# Fitting a nanobody loop to UPF0102 protein KDB20_11150

The site on UPF0102 protein KDB20_11150, from a Microthrixaceae bacterium, mixes charged side chains with aromatic rings and backbone groups across strands, a helix and a loop. A binder has to cover the nonpolar surfaces while offering the polar groups a substitute for the water they lose.

Target sequence: MSTQRSTIGRDGETVAANWYLRAGYEIEARNWHCREGELDIVAHRIDERGVACVVVCEVKTRSSARFGSAAEAVTRSKQYKIRAATVRYLAQRDGGPCSIRFDVAVVDRSPHGYGVRVIEGAF

Starting nanobody (VHH): QVKLEESGGGLVQAGGSLRLSCAASERLSSSAAMAWFRQAPGAEREFVAVIRLSSGSTYYADSVKGRFTISRDNAKVTVYLQMNNLKREDTAVYFCAVRLVRFRSNHEGGFPYWGQGTQVTVSS

A model of the two together, with the target as the first chain:
């Protein structure tokens, strides 16, 4: 099992993955690795026209007392690595034509649990 | 959320056989595949076998080819791993996993849902 990430039960990635499930997505990969980088969450849904939208989501966990979109933004270097890893991921994915969207999930850890805010199309 | 429950593990003598089962909590899509991975003490998790639920096509790690057979039930919610001619190196915790899209590689990251594992111990 899943003792691999010591905080799996309530960690930020699981919170973000649950957000996508509630929004009607399916999770197709988590913590996928290649030489170019790592993809935290890959999810998809079929839109009303039958076209698959594949979402690659970078998860950022932070203190709720700290704000600053620049401080929590995904750097251009990280964006490049995510895009490169996505190319590798899609080369192995046999799901037909799809659109790609890059999201950021900002997960705020507090004494009351986790909050999540998803920035769709963040980059 | 898909939940997976493995069963059938145990202690067996070298040369013997075991059959593992993995049940999914719900019916899966036609694109889904179910797989077995294993992890020996101190080792990284390794791929064992996979079956595409709709077509029944299978793929095996080289170390188990000819000895292990993965199969599925008609309802496509349970898969089985028949393990024959077991060897000491087959001793591991065996994990069931599911992926929901077709994917060429069997990298463990492409399987978002996992069971808790079942122990297989091959003696002498």
């Amino acid at each position: 099992m899943s003792t691999q990430r010591s905080t799996i039960g309530r960690d930020g990635e699981t919170v973000a993955a649950n957000w996508y499930l509630r929004a009607g997505y399916e999770i197709e990969a988590r913590n996928w690795h290649c030489r170019e980088g790592e993809l935290d969450i890959v999810a998809h849904r079929i839109d009303e026209r039958g076209v698959a939208c594949v979402v690659v989501c970078e998860v950022k966990t932070r203190s709720s007392a700290r704000f600053g979109s620049a401080a929590e933004a995904v750097t251009r270097s990280k964006q490049y690595k995510i895009r490169a890893a996505t190319v590798r991921y899609l080369a192995q994915r046999d799901g037909g034509p799809c659109s790609i969207r890059f999201d950021v999930a900002v997960v705020d850890r507090s004494p009351h649990g986790y909050g999540v805010r998803v920035i769709e199309g963040a980059f | 959320q898909v939940k997976l429950e493995e069963s059938g593990g145990g202690l067996v003598q070298a040369g013997g056989s075991l059959r593992l089962s993995c049940a999914a909590s719900e019916r899966l899509s036609s694109s889904a595949a179910m797989a077995w991975f294993r992890q020996a003490p101190g080792a990284e998790r390794e791929f064992v076998a996979v079956i595409r639920l709709s077509s029944g096509s299978t793929y095996y790690a080289d170390s188990v080819k000819g000895r292990f057979t993965i199969s599925r039930d008609n309802a496509k919610v349970t898969v089985y791993l028949q393990m024959n001619n077991l060897k000491r190196e087959d001793t591991a915790v065996y994990f069931c996993a599911v992926r929901l899209v077709r994917f060429r590689s069997n990298h463990e990251g492409g399987f978002p849902y996992w069971g808790q594992g079942t122990q297989v111990t091959v003696s002498s």

Every structure and binding outcome here is a computed prediction, with no measurement behind it. Residues are numbered sequentially along each chain, not by an antibody scheme.

The nanobody meets the site through its CDR3 loop, where all the mutations lie. Each mutant is made from the current lead, initially the starting design, and compared with it.

## The strand glutamates and the helix end

Binder V101 rests against target E28. What does the polar replacement V101N do?

Result: The mutant ranks far worse, and no reliable binding pose emerges. Valine probably supplies a nonpolar fit along the glutamate's carbon chain that an amide cannot match.

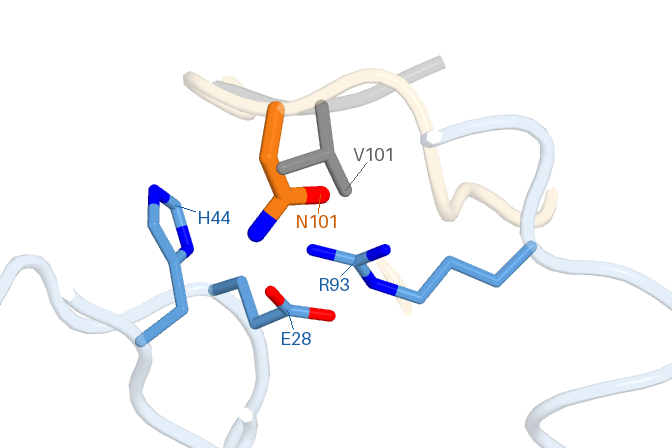
V101N overlaid on the earlier pose near target E28, H44 and R93, with the old side chain gray, the new one orange and target residues blue. The close-ups each come from a single predicted structure, whose polar contacts are dashed; a bond that most other predictions lack is treated as absent in the text.

Binder L100 lies against target E26. How does the shorter side chain of L100V fare?

Result: Predicted binding is stronger, and L100V is carried forward. V100 keeps the contact with target E26 and adds E28, suggesting that a compact, β-branched residue sits better against this strand.

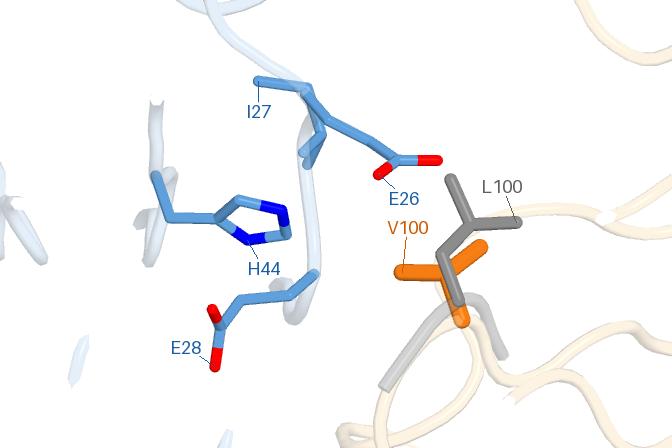
L100V beside target E26, I27, E28 and H44.

Binder F103 touches target W32, Y89, Q92 and R93. What follows when F103Y adds a hydroxyl?

Result: This mutant scores far below the current lead and cannot be placed with confidence. The hydroxyl may crowd the helix end or become buried without a partner.

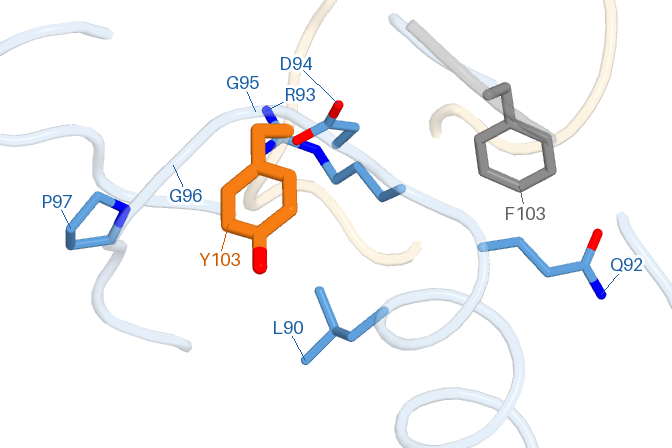
F103Y overlaid on the earlier pose near target L90, Q92, R93 and D94.

Binder P112 sits on the strand residues I27 and E28 of the target. Does opening its ring with P112A matter?

Result: The modelled interface deteriorates. A112 touches the same residues, and binder R104 gains contacts with target R93 and D94, but binder F103 and H107 leave target W32, and H107 loses a hydrogen bond to target H33. Proline's rigidity may position the rest of the loop.

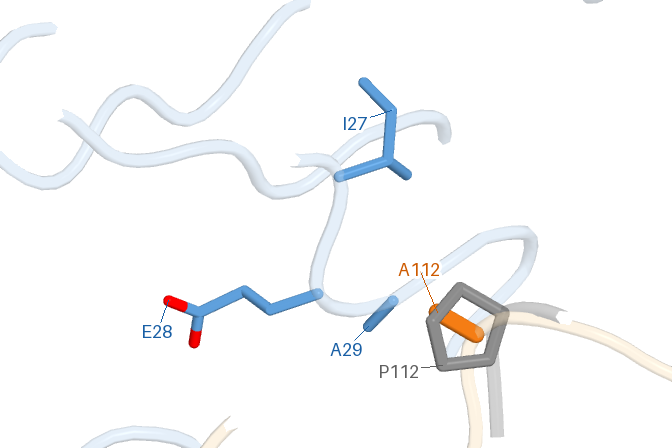
P112A beside target I27, E28 and A29.

Target R93 is among the residues that binder F103 touches. How does an acid, introduced by F103E, fare beside it?

Result: Predicted binding is much weaker, with no dependable pose. The cost of stripping water from a carboxylate probably outweighs any attraction to the arginine.

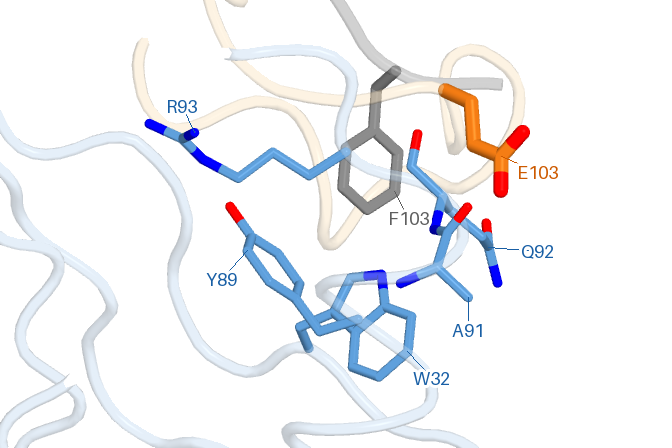
F103E overlaid on the earlier pose near target W32, Y89, Q92 and R93.

## Along the target strand from E26 to H33

Binder G109 and target R30 share a hydrogen bond between their backbones. What happens when G109F adds an aromatic ring?

Result: The mutant ranks far worse, and its placement is uncertain. A rigid ring may be hard to accommodate where the backbones approach so closely.

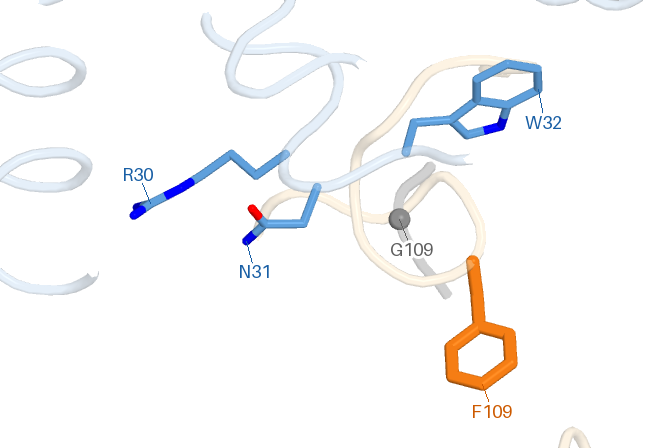
G109F overlaid on the earlier pose near target R30, N31 and W32.

G109R puts a long, flexible cation on the same backbone partner of target R30. How does it compare with the current lead?

Result: It scores below the current lead, and the pose moves. R109 lies on target W32 and hydrogen-bonds to Q92 and the H33 backbone, but the R30 bond is gone. Although binder R104 gains contact with target D94, binder F103 and H107 lose target W32, and H107 its bond to H33. The new contacts apparently fail to repay these losses.

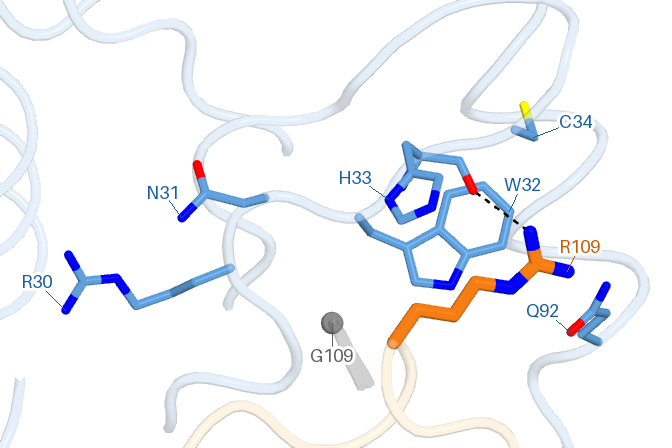
G109R beside target R30, W32, H33 and Q92.

Binder G110 only grazes target E28, A29 and W32. What does G110R make of that space?

Result: The mutation is expected to reduce affinity sharply, and no trustworthy pose is found. Arginine is plausibly too long for the gap.

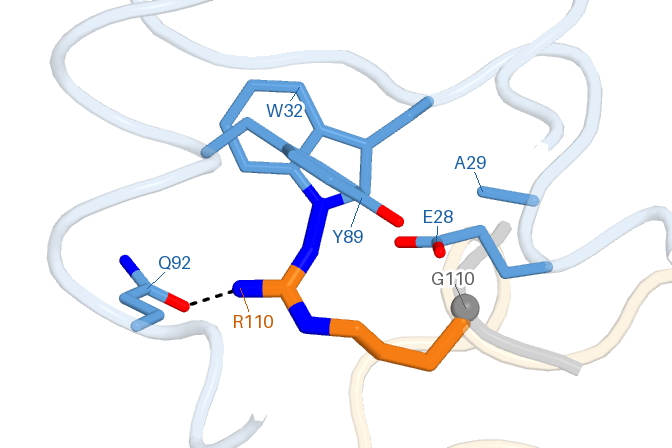
G110R among target E28, A29, W32, Y89 and Q92.

Binder Y113 makes only faint contact with target L21, E26 and I27. What is the effect of removing its hydroxyl with Y113F?

Result: The mutant ranks far worse and lacks a convincing pose. Such light contacts do not explain the loss.

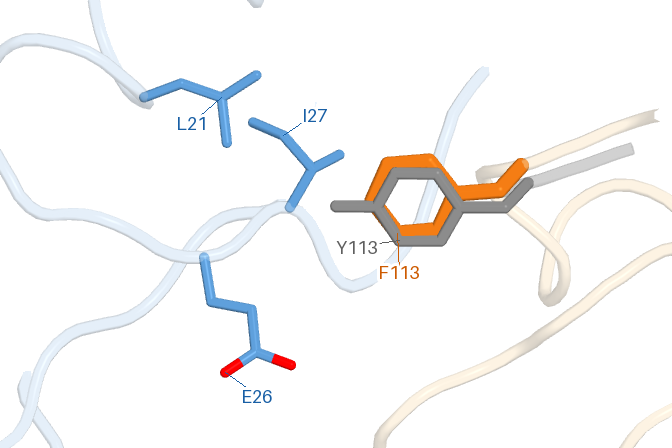
Y113F near target L21, E26 and I27.

In the current lead, binder V101 touches both E28 and R93 of the target. How does trimming it with V101A turn out?

Result: Predicted binding is far weaker, leaving the complex poorly defined. Together with V101N, this suggests that the position needs both valine's bulk and its nonpolar character.

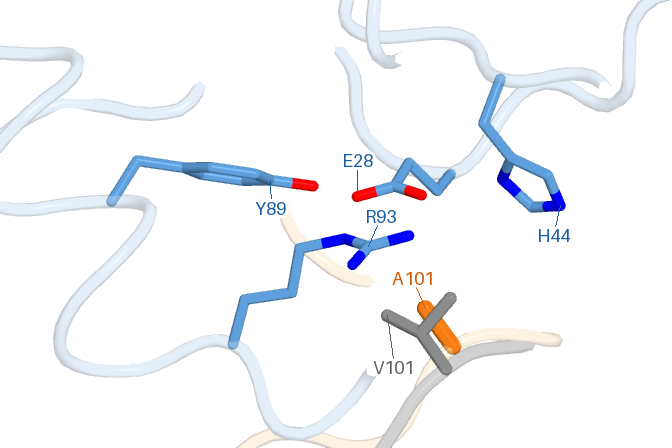
V101A among target E28, H44, Y89 and R93.

G109S adds a small polar side chain where the binder's backbone bonds to target R30. Which way does the ranking go?

Result: The mutant ranks worse. S109 touches target W32 but gives up the R30 bond, while binder V100, S105 and H107 lose contacts with target E28, Q92 and W32, respectively. Glycine may allow a backbone shape that other residues adopt less readily.

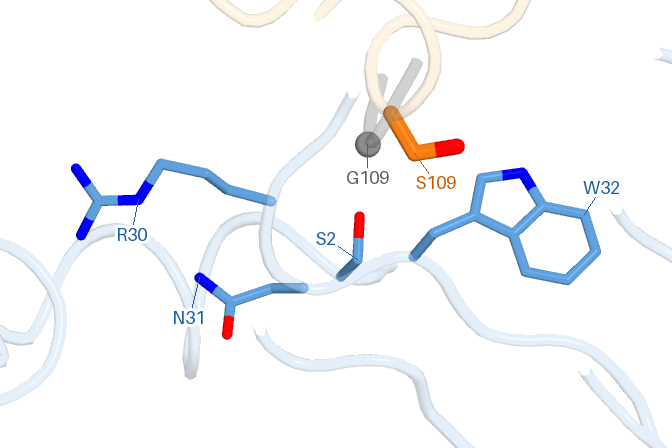
G109S near target R30, N31 and W32.

Binder P112 covers target I27 and E28. What comes of offering them a broader surface with P112F?

Result: The mutant scores far below the current lead, and its binding mode is unresolved. Phenylalanine probably adds too much bulk while removing proline's backbone restraint.

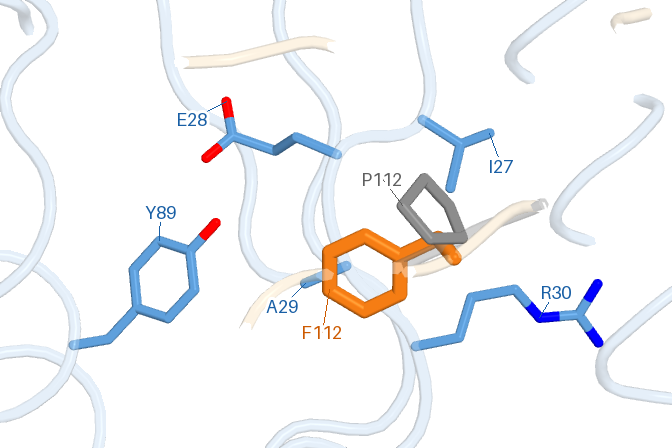
P112F overlaid on the earlier pose near target I27, E28, A29 and R30.

P112L instead replaces the proline on target I27 and E28 with a flexible aliphatic side chain. How does it do?

Result: Predicted binding is weaker. L112 spreads along target I27 to R30, and binder R104 gains a salt bridge with target D94. However, binder S105 loses its bond to target Q92, and binder H107 loses contacts with target W32 and H33. More local packing seems not to replace proline's hold on the loop.

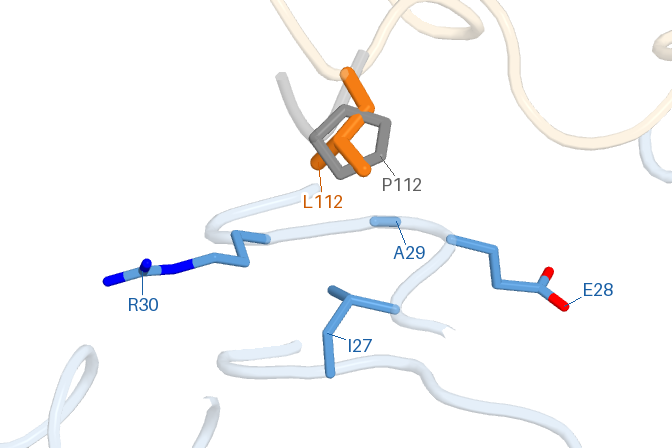
P112L beside target I27, E28, A29 and R30.

Binder Y113 just brushes target L21, E26 and I27. What happens when Y113M exchanges its ring for a pliable thioether?

Result: The mutation is expected to reduce affinity greatly, and the model settles on no credible pose. Since both methionine and phenylalanine fall short, the whole phenol group may support the loop's shape, though the target contacts cannot show this.

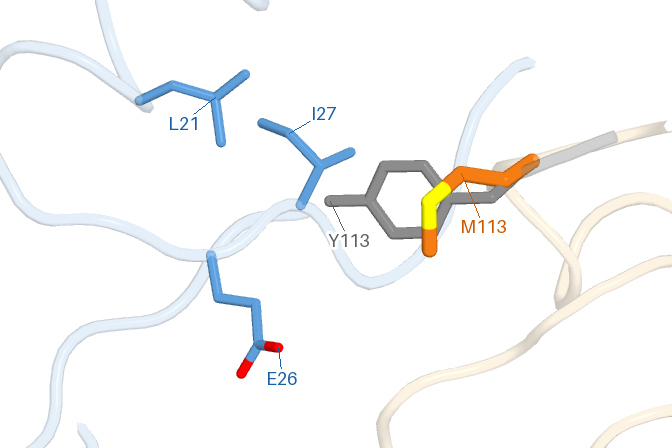
Y113M near target L21, E26 and I27.

## Around target W32, from strand to helix

Binder G110 has little contact with nearby target E28, A29 and W32. How does the neutral amide of G110N fare?

Result: The modelled interface improves, and G110N joins L100V in the current lead. N110 hydrogen-bonds to target W32 and Q92, linking strand and helix. Binder R104 gains a bond to the target's R93 backbone, plus packing and a salt bridge with D94, while binder F103 leaves target W32 and binder H107 loses a bond to target H33. Asparagine likely has the reach to find partners without arginine's bulk or charge.

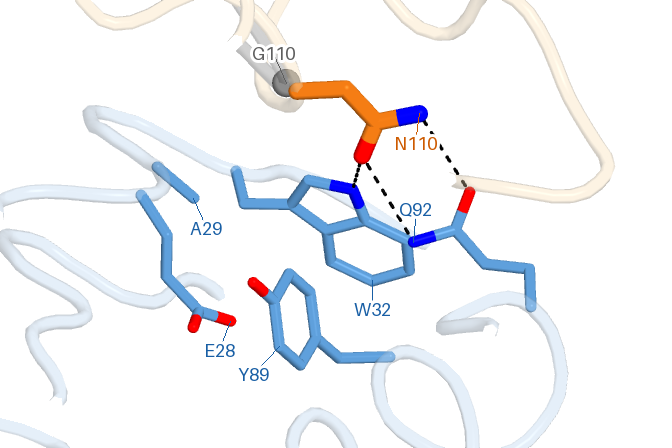
G110N among target E28, A29, W32, Y89 and Q92.

Binder P112 now rests on target I27, E28 and R30. What does P112A do with N110 in place?

Result: This mutant ranks far worse. A112 retains only target E28, binder R104 loses its bond to the target's R93 backbone, and binder H107 loses packing on target W32 and a bond to the H33 backbone. These distant losses again suggest that proline organizes the loop.

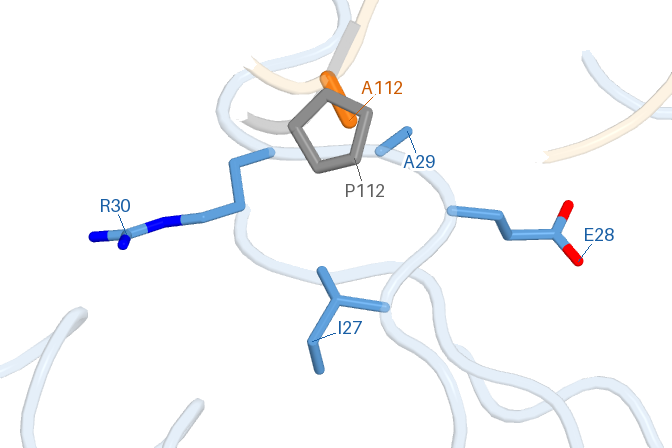
P112A beside target I27, E28, A29 and R30.

Binder G109 still pairs with the backbone of target R30. What is the effect of G109L?

Result: Predicted binding is essentially unchanged, and the current lead keeps glycine. L109 trades the R30 bond for packing against target W32 and H33, while binder V100, S105 and H107 lose contacts with target E28, Q92 and W32, respectively. The nonpolar contact may offset those losses. Only this substitution at 109 is tested alongside N110, so the tolerance could also reflect that neighbour.

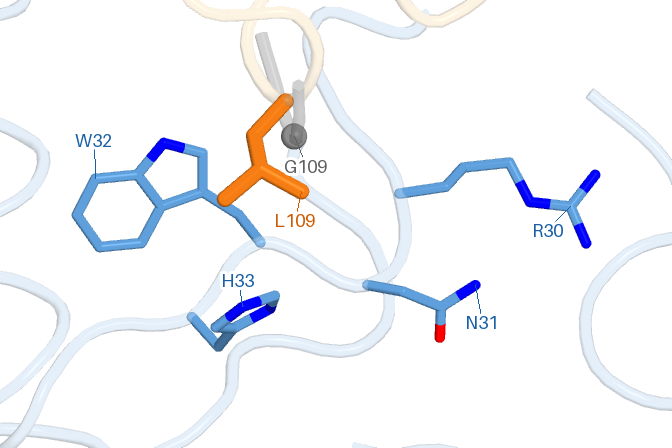
G109L beside target R30, N31, W32 and H33.

Binder F103 now touches target Y89, Q92 and R93. What follows when F103A removes the ring?

Result: The mutant scores above the current lead and replaces it. A103 only skims target Q92 and D94, so its own contacts do not explain the gain. A small nonpolar residue may let the loop settle against the helix end without the polar burden of tyrosine or glutamate.

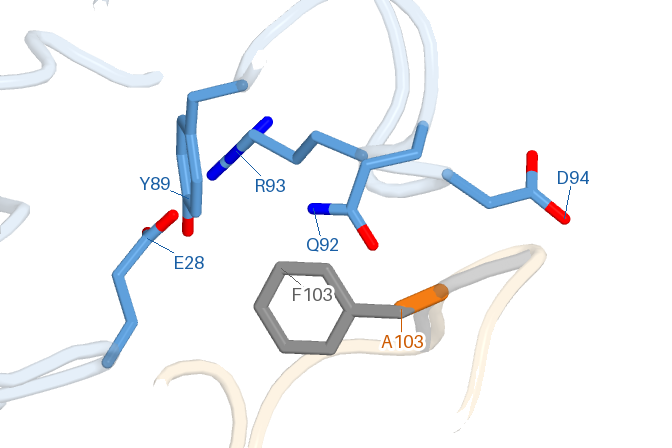
F103A near target E28, Y89, Q92, R93 and D94.

## The whole interface

The best design carries L100V, F103A and G110N. It ranks far better than the starting nanobody, and its interface is predicted with confidence.

Final sequence: QVKLEESGGGLVQAGGSLRLSCAASERLSSSAAMAWFRQAPGAEREFVAVIRLSSGSTYYADSVKGRFTISRDNAKVTVYLQMNNLKREDTAVYFCAVRVVRARSNHEGNFPYWGQGTQVTVSS

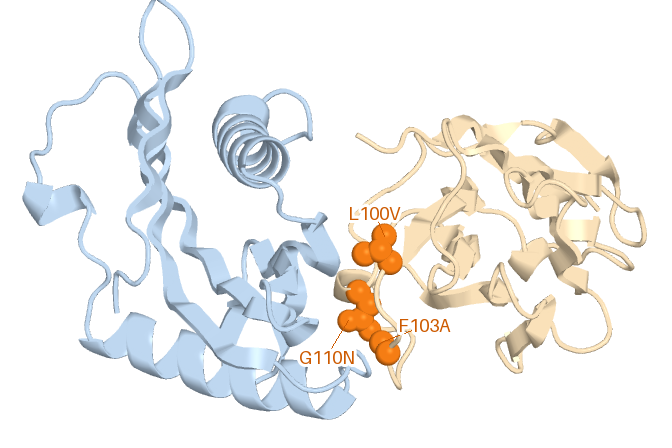
The final complex, with the target pale blue, the binder pale orange and side chains that differ from the start as orange spheres.

Along the target's E26 to A29 stretch, the predictions favor compact nonpolar binder residues: valine at 100 and 101, and proline at 112. Glycine at binder 109 preserves the backbone bond to target R30, although leucine ranks similarly beside N110. At binder 110 they favor a short, neutral amide that bonds to both W32 and Q92 of the target.

At the helix end and the adjoining loop, the modelled interface is largely polar. Binder R102 and R104 make backbone hydrogen bonds and form salt bridges with target D94, while binder S105 bonds to target Q92. Nearby, binder H107 engages target W32 and H33. These binder positions are never mutated, so their value is inferred from contacts alone. Between the arginines, alanine is preferred at 103, at least with N110 present.

The predictions argue against shrinking binder V101 or making it polar, against tyrosine or glutamate at 103, against phenylalanine, arginine or serine at 109, and against arginine at 110. They also favor keeping P112 and Y113, even though the tyrosine scarcely meets the target.